A phenylalanine sits among isoleucines on a helix of the target, a DUF7793 domain-containing protein, forming a hydrophobic patch flanked by a lysine and an arginine. A 63-residue minibinder was modelled with two helices against this site.

Target: MIRKQRETDKVKFRLGADKVLYIECAPNTIMTLQDGKESTKIGHELTEGKPHPLLCDLTNVVKMTQECRQHFAGPEHAEIFNKCALIITSPISRIIGNFFLGANKPLKPTKLFTSREAGLKWLKEK

Starting binder: SETERHWAERAPEFDQVAALKLRVVRLEKQGDHEEARRLHRILLRMVASIDAKMKAFREAMAQ

Co-folded model of the target and the binder:
């Protein structure tokens, strides 16, 4: 299996053989605007500028700043993906995910899931 | 707008939740597991309250 992965202090990225970009955070992560821009840059590098399905696991996130949410919902980040499954298995991740969809309104199809398996199944639908 | 005000009112509540979570983590690291459990229950009630407000708003806007 050929894998591409990157890791920062806060975030782990893996481009799977299934062409899904998997994203998850270290425990108790606070995501700032700088973290969001870095994540988009890494995503662009790993996908070589081609939109991919994203599986983004928010379980370990305790806060995402307003500027970070605006960035992830905005046009720069929208260039790296065609669908995004947000995994919301923790109570805090659930409110973050619902706020993100309702308030920030991402530019590409984005849905919430309580398991990675359900999210992955949706990402692989045509 | 009313929609913008609704979401703006939720932002400080998310900050309060994050601060409380980090306090729970700190108490667990210090070995104060009973206090950590007590604050965690409060955290869960705060999250449920925020969820309920967001749900009520979506339902009101869908009428």
């Amino acid at each position: 299996m050929i894998r591409k992965q990157r890791e920062t202090d806060k975030v782990k990225f893996r481009l799977g053989a299934d062409k899904v970009l998997y994203i998850e955070c270290a425990p108790n992560t606070i995501m700032t605007l700088q973290d969001g821009k870095e994540s988009t840059k890494i995503g662009h590098e790993l996908t070589e500028g081609k939109p991919h399905p994203l599986l983004c696991d928010l379980t370990n996130v305790v806060k995402m700043t307003q500027e970070c949410r605006q960035h992830f919902a905005g046009p720069e980040h929208a260039e790296i993906f065609n669908k995004c499954a947000l995994i919301i298995t923790s109570p805090i991740s659930r409110i973050i995910g619902n706020f993100f969809l309702g308030a920030n309104k991402p530019l590409k199809p984005t849905k919430l899931f309580t398991s990675r398996e359900a999210g992955l199944k949706w990402l692989k639908e045509k | 707008s009313e929609t913008e005000r609704h979401w703006a009112e939720r932002a400080p509540e998310f900050d309060q939740v994050a601060a409380l979570k980090l306090r729970v983590v700190r108490l667990e690291k210090q070995g104060d597991h009973e206090e950590a459990r007590r604050l965690h229950r409060i955290l869960l009630r705060m999250v449920a309250s925020i969820d309920a407000k967001m749900k009520a708003f979506r339902e009101a806007m869908a009428q």

All structures were predicted, and each effect came from comparing computed interfaces rather than from measurement. Each candidate was made from the best binder so far, called the reference.

## Candidate 1

Phe14→Tyr/Asp15→Lys/Met54→Gln changed two binder residues lying against target Ile95 and Phe99, and reversed the charge of Asp15, which paired with target Lys63. With these installed, the binder was predicted to be far inferior. No reliable pose emerged, perhaps because polar groups entered the patch while lysine faced lysine.

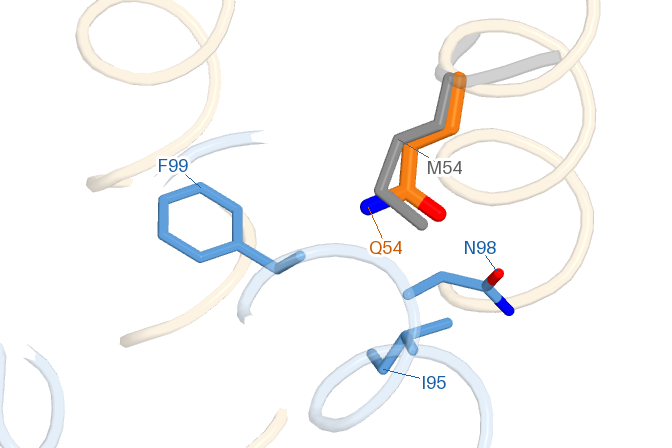
Met54→Gln overlaid on the reference pose, with the old side chain gray, the new one orange, and target Ile95, Asn98 and Phe99 blue. In every panel, a dashed line is a polar contact in that particular model; the description keeps to bonds found in a majority of the models.

## Candidate 2

Ala18→Asp/Leu43→Trp/Asp51→Gln replaced residues touching target Lys63, Ile92 and Arg94, respectively. The model suggested that this severely hindered recognition. It could not place the binder confidently; crowding or loss of the Arg94 salt bridge may have contributed.

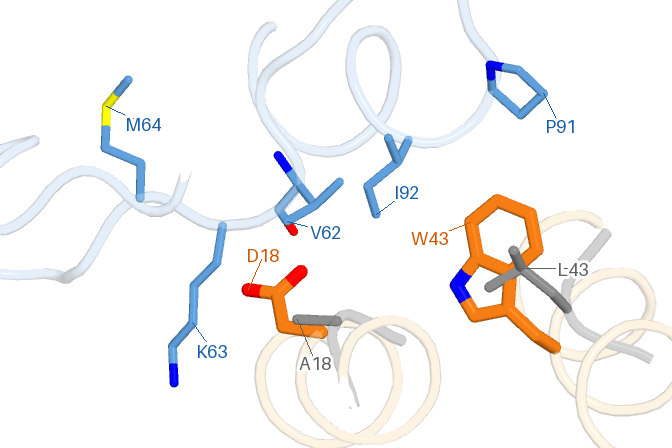
Ala18→Asp/Leu43→Trp with target Val62, Lys63, Met64, Pro91 and Ile92.

## Candidate 3

Asp15→Tyr/Met54→Ile removed the acid paired with target Lys63 and the methionine spanning target Ile95, Asn98 and Phe99. What followed was a large impairment of predicted binding. The pose was uncertain, so keeping position 54 hydrophobic was not sufficient here.

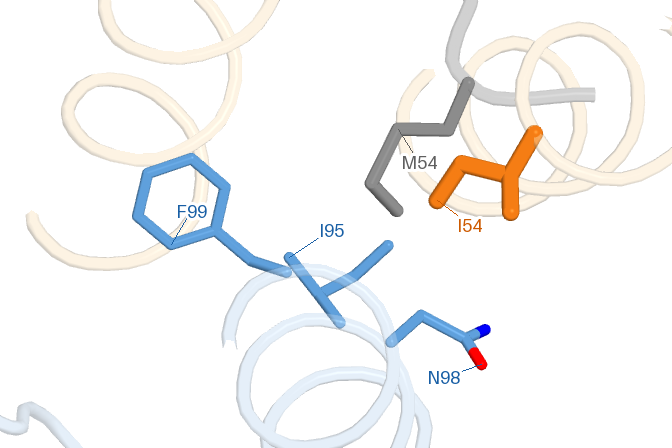
Met54→Ile with target Ile95, Asn98 and Phe99.

## Candidate 4

In Arg23→Lys/Asp51→Glu/Phe57→His, only Asp51 had a steady partner, target Arg94. Introducing these mutations increased predicted affinity, and this became the reference. Glu51 kept the salt bridge and also rested against target Arg94 and Ile95. Its extra methylene plausibly helped, although it was not tested alone.

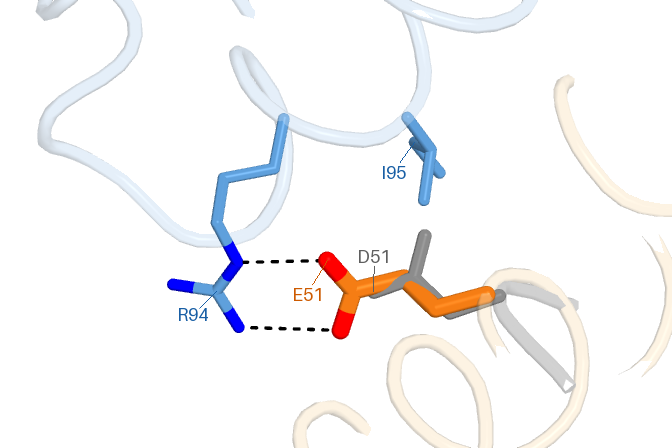
Asp51→Glu with target Arg94 and Ile95.

## Candidate 5

Lys21→Ile/Leu22→Lys/Ile50→Val altered two neighbours of target Val62 and shortened Ile50, which touched target Ile95. In the model, this appeared to compromise binding badly. No dependable pose remained, possibly because charge had replaced leucine beside a nonpolar surface.

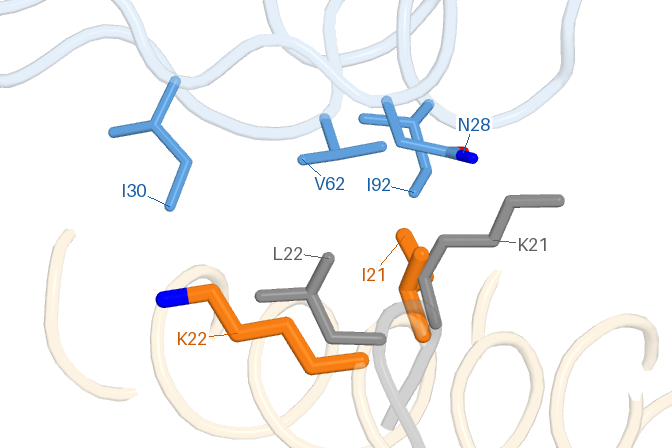
Lys21→Ile/Leu22→Lys overlaid on the reference pose, with target Asn28, Ile30, Val62 and Ile92.

## Candidate 6

Val17→Trp/Ala18→Glu enlarged a valine against target Ile92 and Ile95 and an alanine against target Lys63. Computed binding came out much weaker than for the reference. The placement was unreliable, and these positions may simply have lacked room.

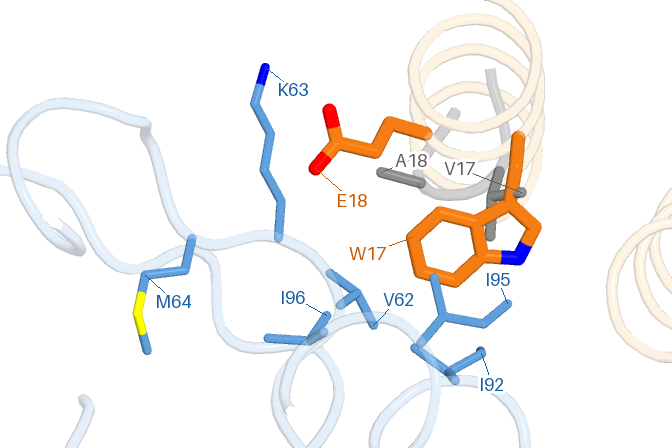
Val17→Trp/Ala18→Glu with target Val62, Lys63, Ile92 and Ile95.

## Candidate 7

Val47→Phe/Glu51→Trp put aromatic rings where valine met target Pro91 and Ile95 and glutamate paired with target Arg94. The binder proved far inferior in the prediction. With no trustworthy pose, excess bulk and the lost charge pair were only suspects.

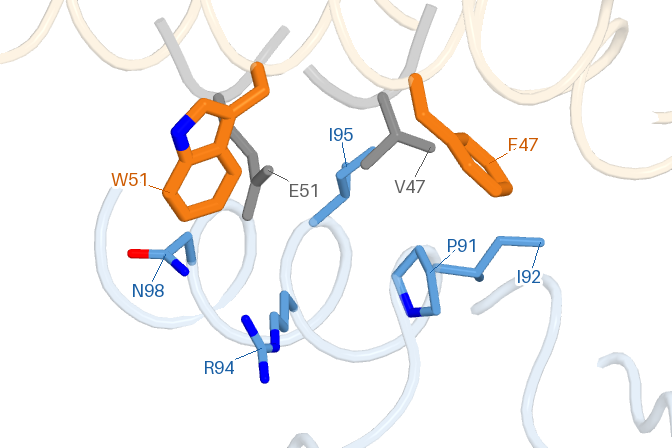
Val47→Phe/Glu51→Trp with target Pro91, Ile92, Arg94, Ile95 and Asn98.

## Candidate 8

Phe14→Tyr/Glu51→Tyr changed the ring on target Ile95 and Phe99 and the acid at target Arg94. The model suggested that this hindered recognition. Tyr14 added contacts with target Lys63 and Ile96 and hydrogen-bonded to the target's Met64 backbone, while binder Trp7 and Ala11 also gained contacts. Tyr51 still touched target Arg94 and Ile95, but losing the salt bridge may have outweighed those gains.

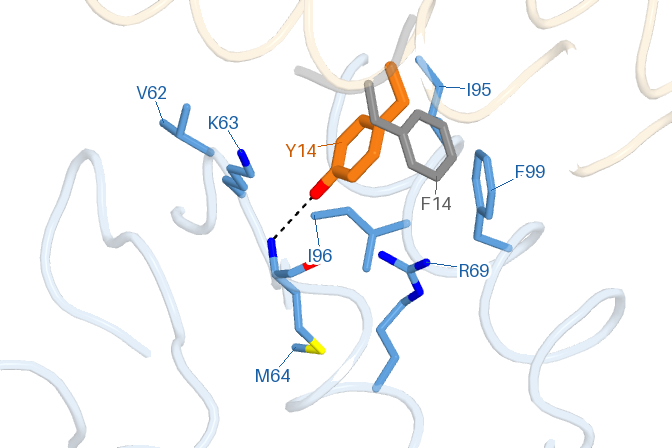
Phe14→Tyr with target Lys63, Met64, Ile95, Ile96 and Phe99.

## Candidate 9

Ala18→Ile/Leu22→Asn changed the residues facing the target loop at Val62 and Lys63. A large impairment of modelled binding followed. No convincing pose was found; a bulkier residue at 18 or a polar one at 22 may have fitted the loop poorly.

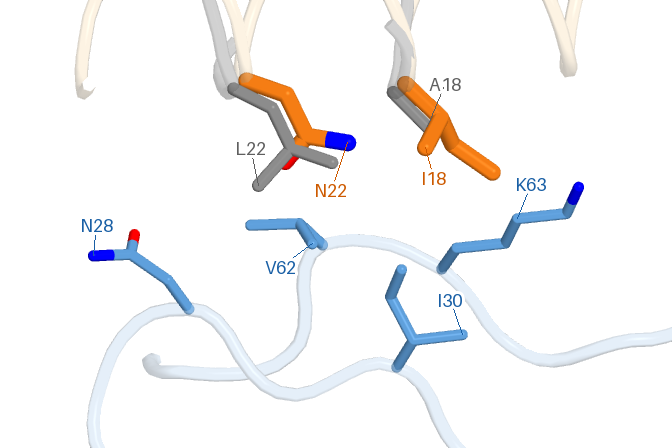
Ala18→Ile/Leu22→Asn overlaid on the reference pose, with target Asn28, Ile30, Val62 and Lys63.

## Candidate 10

Phe14→Val/Glu51→Lys/Met54→Arg replaced three residues around target Ile95, including the partner of target Arg94. Introducing them sharply decreased predicted affinity. The pose was unresolved, but two new positive charges near that arginine were a plausible cause.

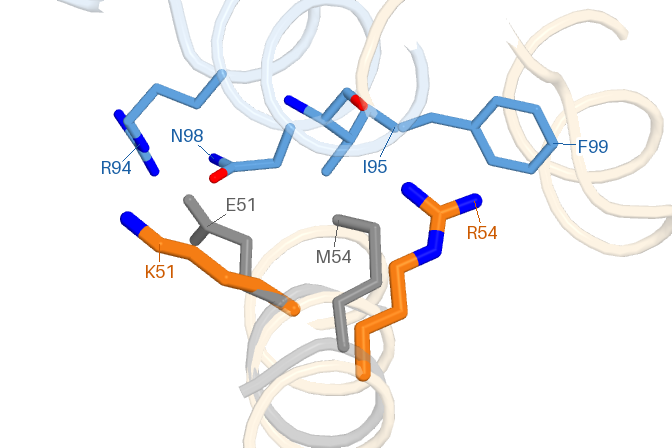
Glu51→Lys/Met54→Arg overlaid on the reference pose, with target Arg94, Ile95, Asn98 and Phe99.

## Candidate 11

Asp15→Leu/Leu22→Val removed the salt bridge to target Lys63 and shortened the side chain on target Val62. This appeared to compromise computed binding severely. The model settled on no firm placement, perhaps because two holds on one loop were loosened together.

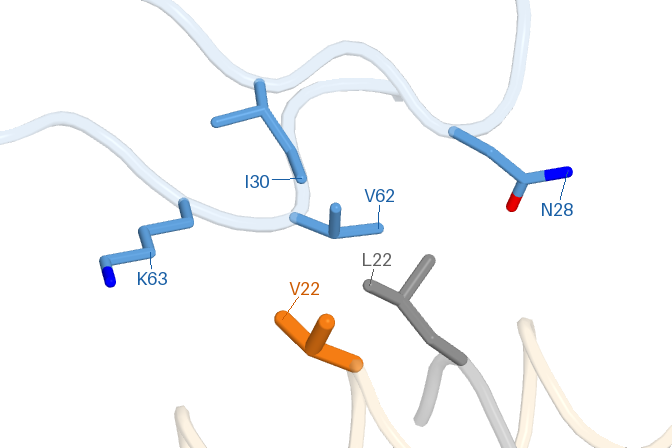
Leu22→Val with target Asn28, Ile30, Val62 and Lys63.

## Candidate 12

Phe14→Ile/His40→Asn replaced the ring against target Ile95 and Phe99 and a histidine without steady target contact. Predicted binding came out stronger than for the reference, and both mutations were carried forward.

Ile14 kept both partners, binder Ala11 reached target Phe99, and binder Trp7 hydrogen-bonded to the backbone of target Gly102, although binder Met54 left target Ile95 and Asn98. The smaller hydrophobe may have let the first helix settle better, but its share was not isolated.

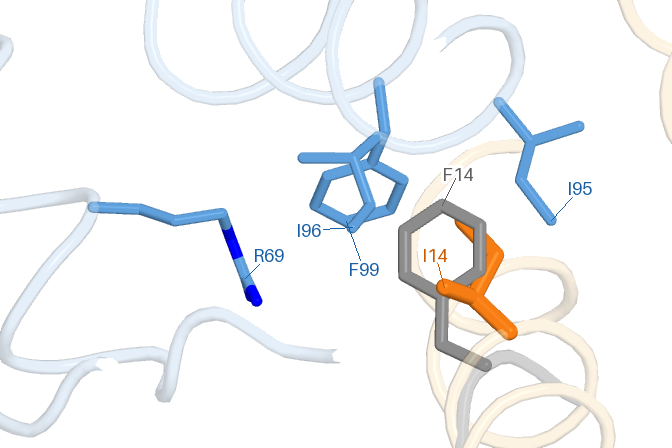
Phe14→Ile with target Arg69, Ile95, Ile96 and Phe99.

## Candidate 13

Ile14→Val/Leu44→Ala/Met54→Lys trimmed side chains touching target Ile95 and Pro91, respectively, and put a charge where methionine met target Phe99. With these installed, the modelled binder was far inferior. It lacked a reliable pose, probably having surrendered too much hydrophobic surface.

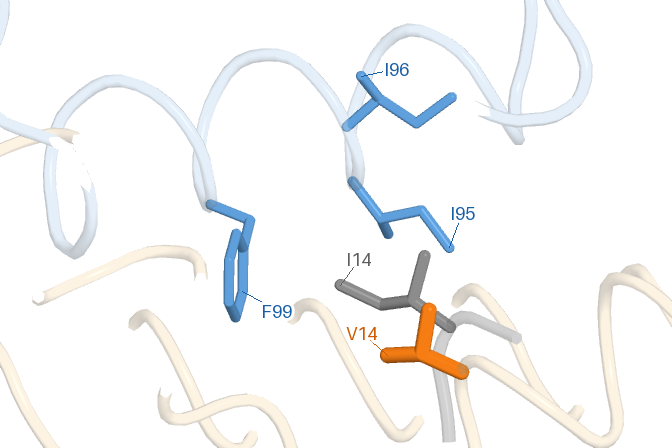
Ile14→Val overlaid on the reference pose, with target Ile95, Ile96 and Phe99.

## Candidate 14

Asp32→Glu/Glu34→Arg changed residues in the binder's loop and second helix, neither in steady contact with the target. The model suggested that recognition was essentially unaffected, and the reference stayed. The new side chains found no partners either, which likely explained the result.

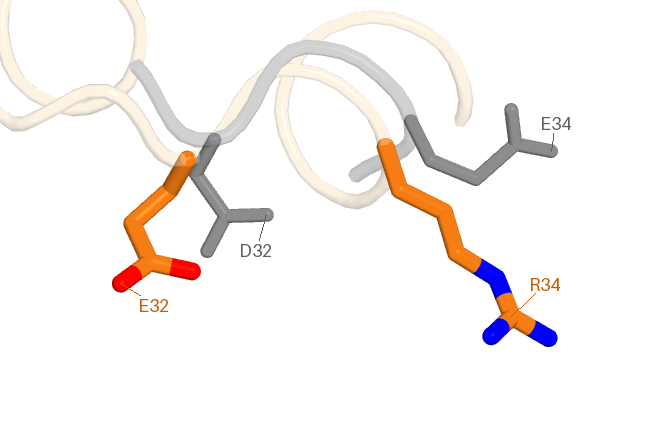
Asp32→Glu/Glu34→Arg, with no target residue near enough to draw.

## Candidate 15

Pro12→Ile changed a first-helix residue with no steady target contact. What followed was an enhancement of predicted binding, making this the reference. Ile12 had no target partner either, but binder Met54 regained target Ile95 and Asn98, while binder Trp7 lost its hydrogen bond. The contacts did not clearly explain the gain; removing proline may have made the helix more regular.

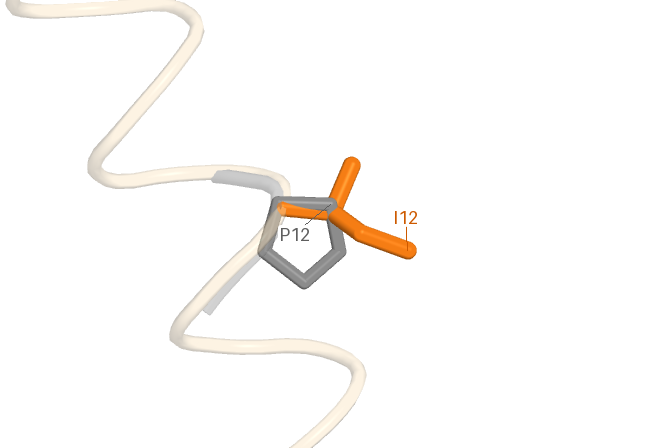
Pro12→Ile, with no target residue near enough to draw.

## Candidate 16

Lys21→Met/Leu22→Val altered two residues on target Val62, the lysine also touching target Ile92. Introducing them decreased predicted affinity. Met21 kept both contacts, but Val22 only grazed target Ile30, and both it and binder Ala18 lost target Val62. Valine was probably too short.

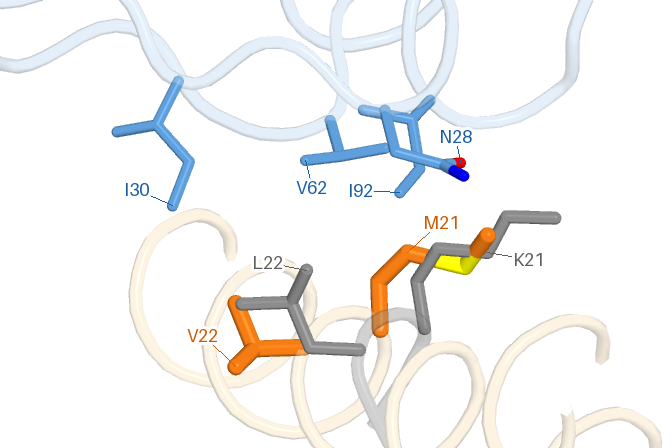
Lys21→Met/Leu22→Val with target Asn28, Ile30, Val62 and Ile92.

## What the predictions favored

Candidate 15 was the best overall, predicted to bind far better than the start. It carried Pro12→Ile/Phe14→Ile/Arg23→Lys/His40→Asn/Asp51→Glu/Phe57→His.

Final binder: SETERHWAERAIEIDQVAALKLKVVRLEKQGDHEEARRLNRILLRMVASIEAKMKAHREAMAQ

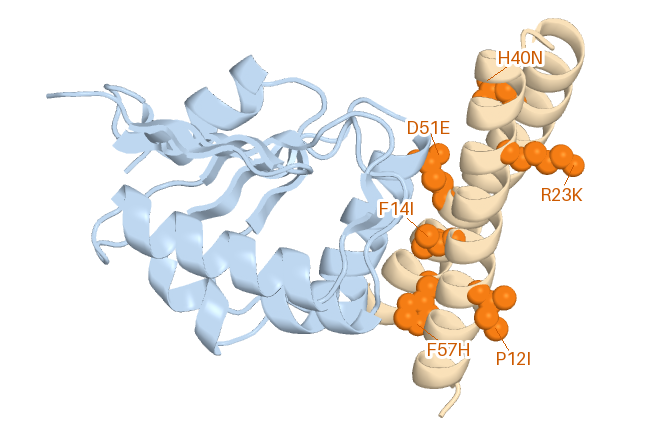
The final complex, with the target pale blue, the binder pale orange, and side chains that differ from the start as orange spheres.

The predictions favored a fitted hydrophobic surface over the target's Pro91, Ile92, Ile95 and Phe99. In the confidently modelled final interface, binder Trp7, Arg10 and Ala11 gathered around that phenylalanine, while medium-sized nonpolar side chains, Ile14, Val17, Leu44, Val47, Ile50 and Met54, covered the patch.

At the edges, they favored glutamate at binder position 51 opposite target Arg94, and a small Ala18 with the longer Lys21 and Leu22 against target Val62. Binder Asp15 seemed worth keeping, since every candidate replacing it fared far worse, although its salt bridge was not among the final contacts.

Only the benefit of replacing Pro12 with isoleucine was shown by a single mutation. The combined mutations argued, less directly, for avoiding bulk at binder positions 17, 18 and 47, polar or positive residues at 54, shorter or polar residues at 22, and loss of the acid at 51.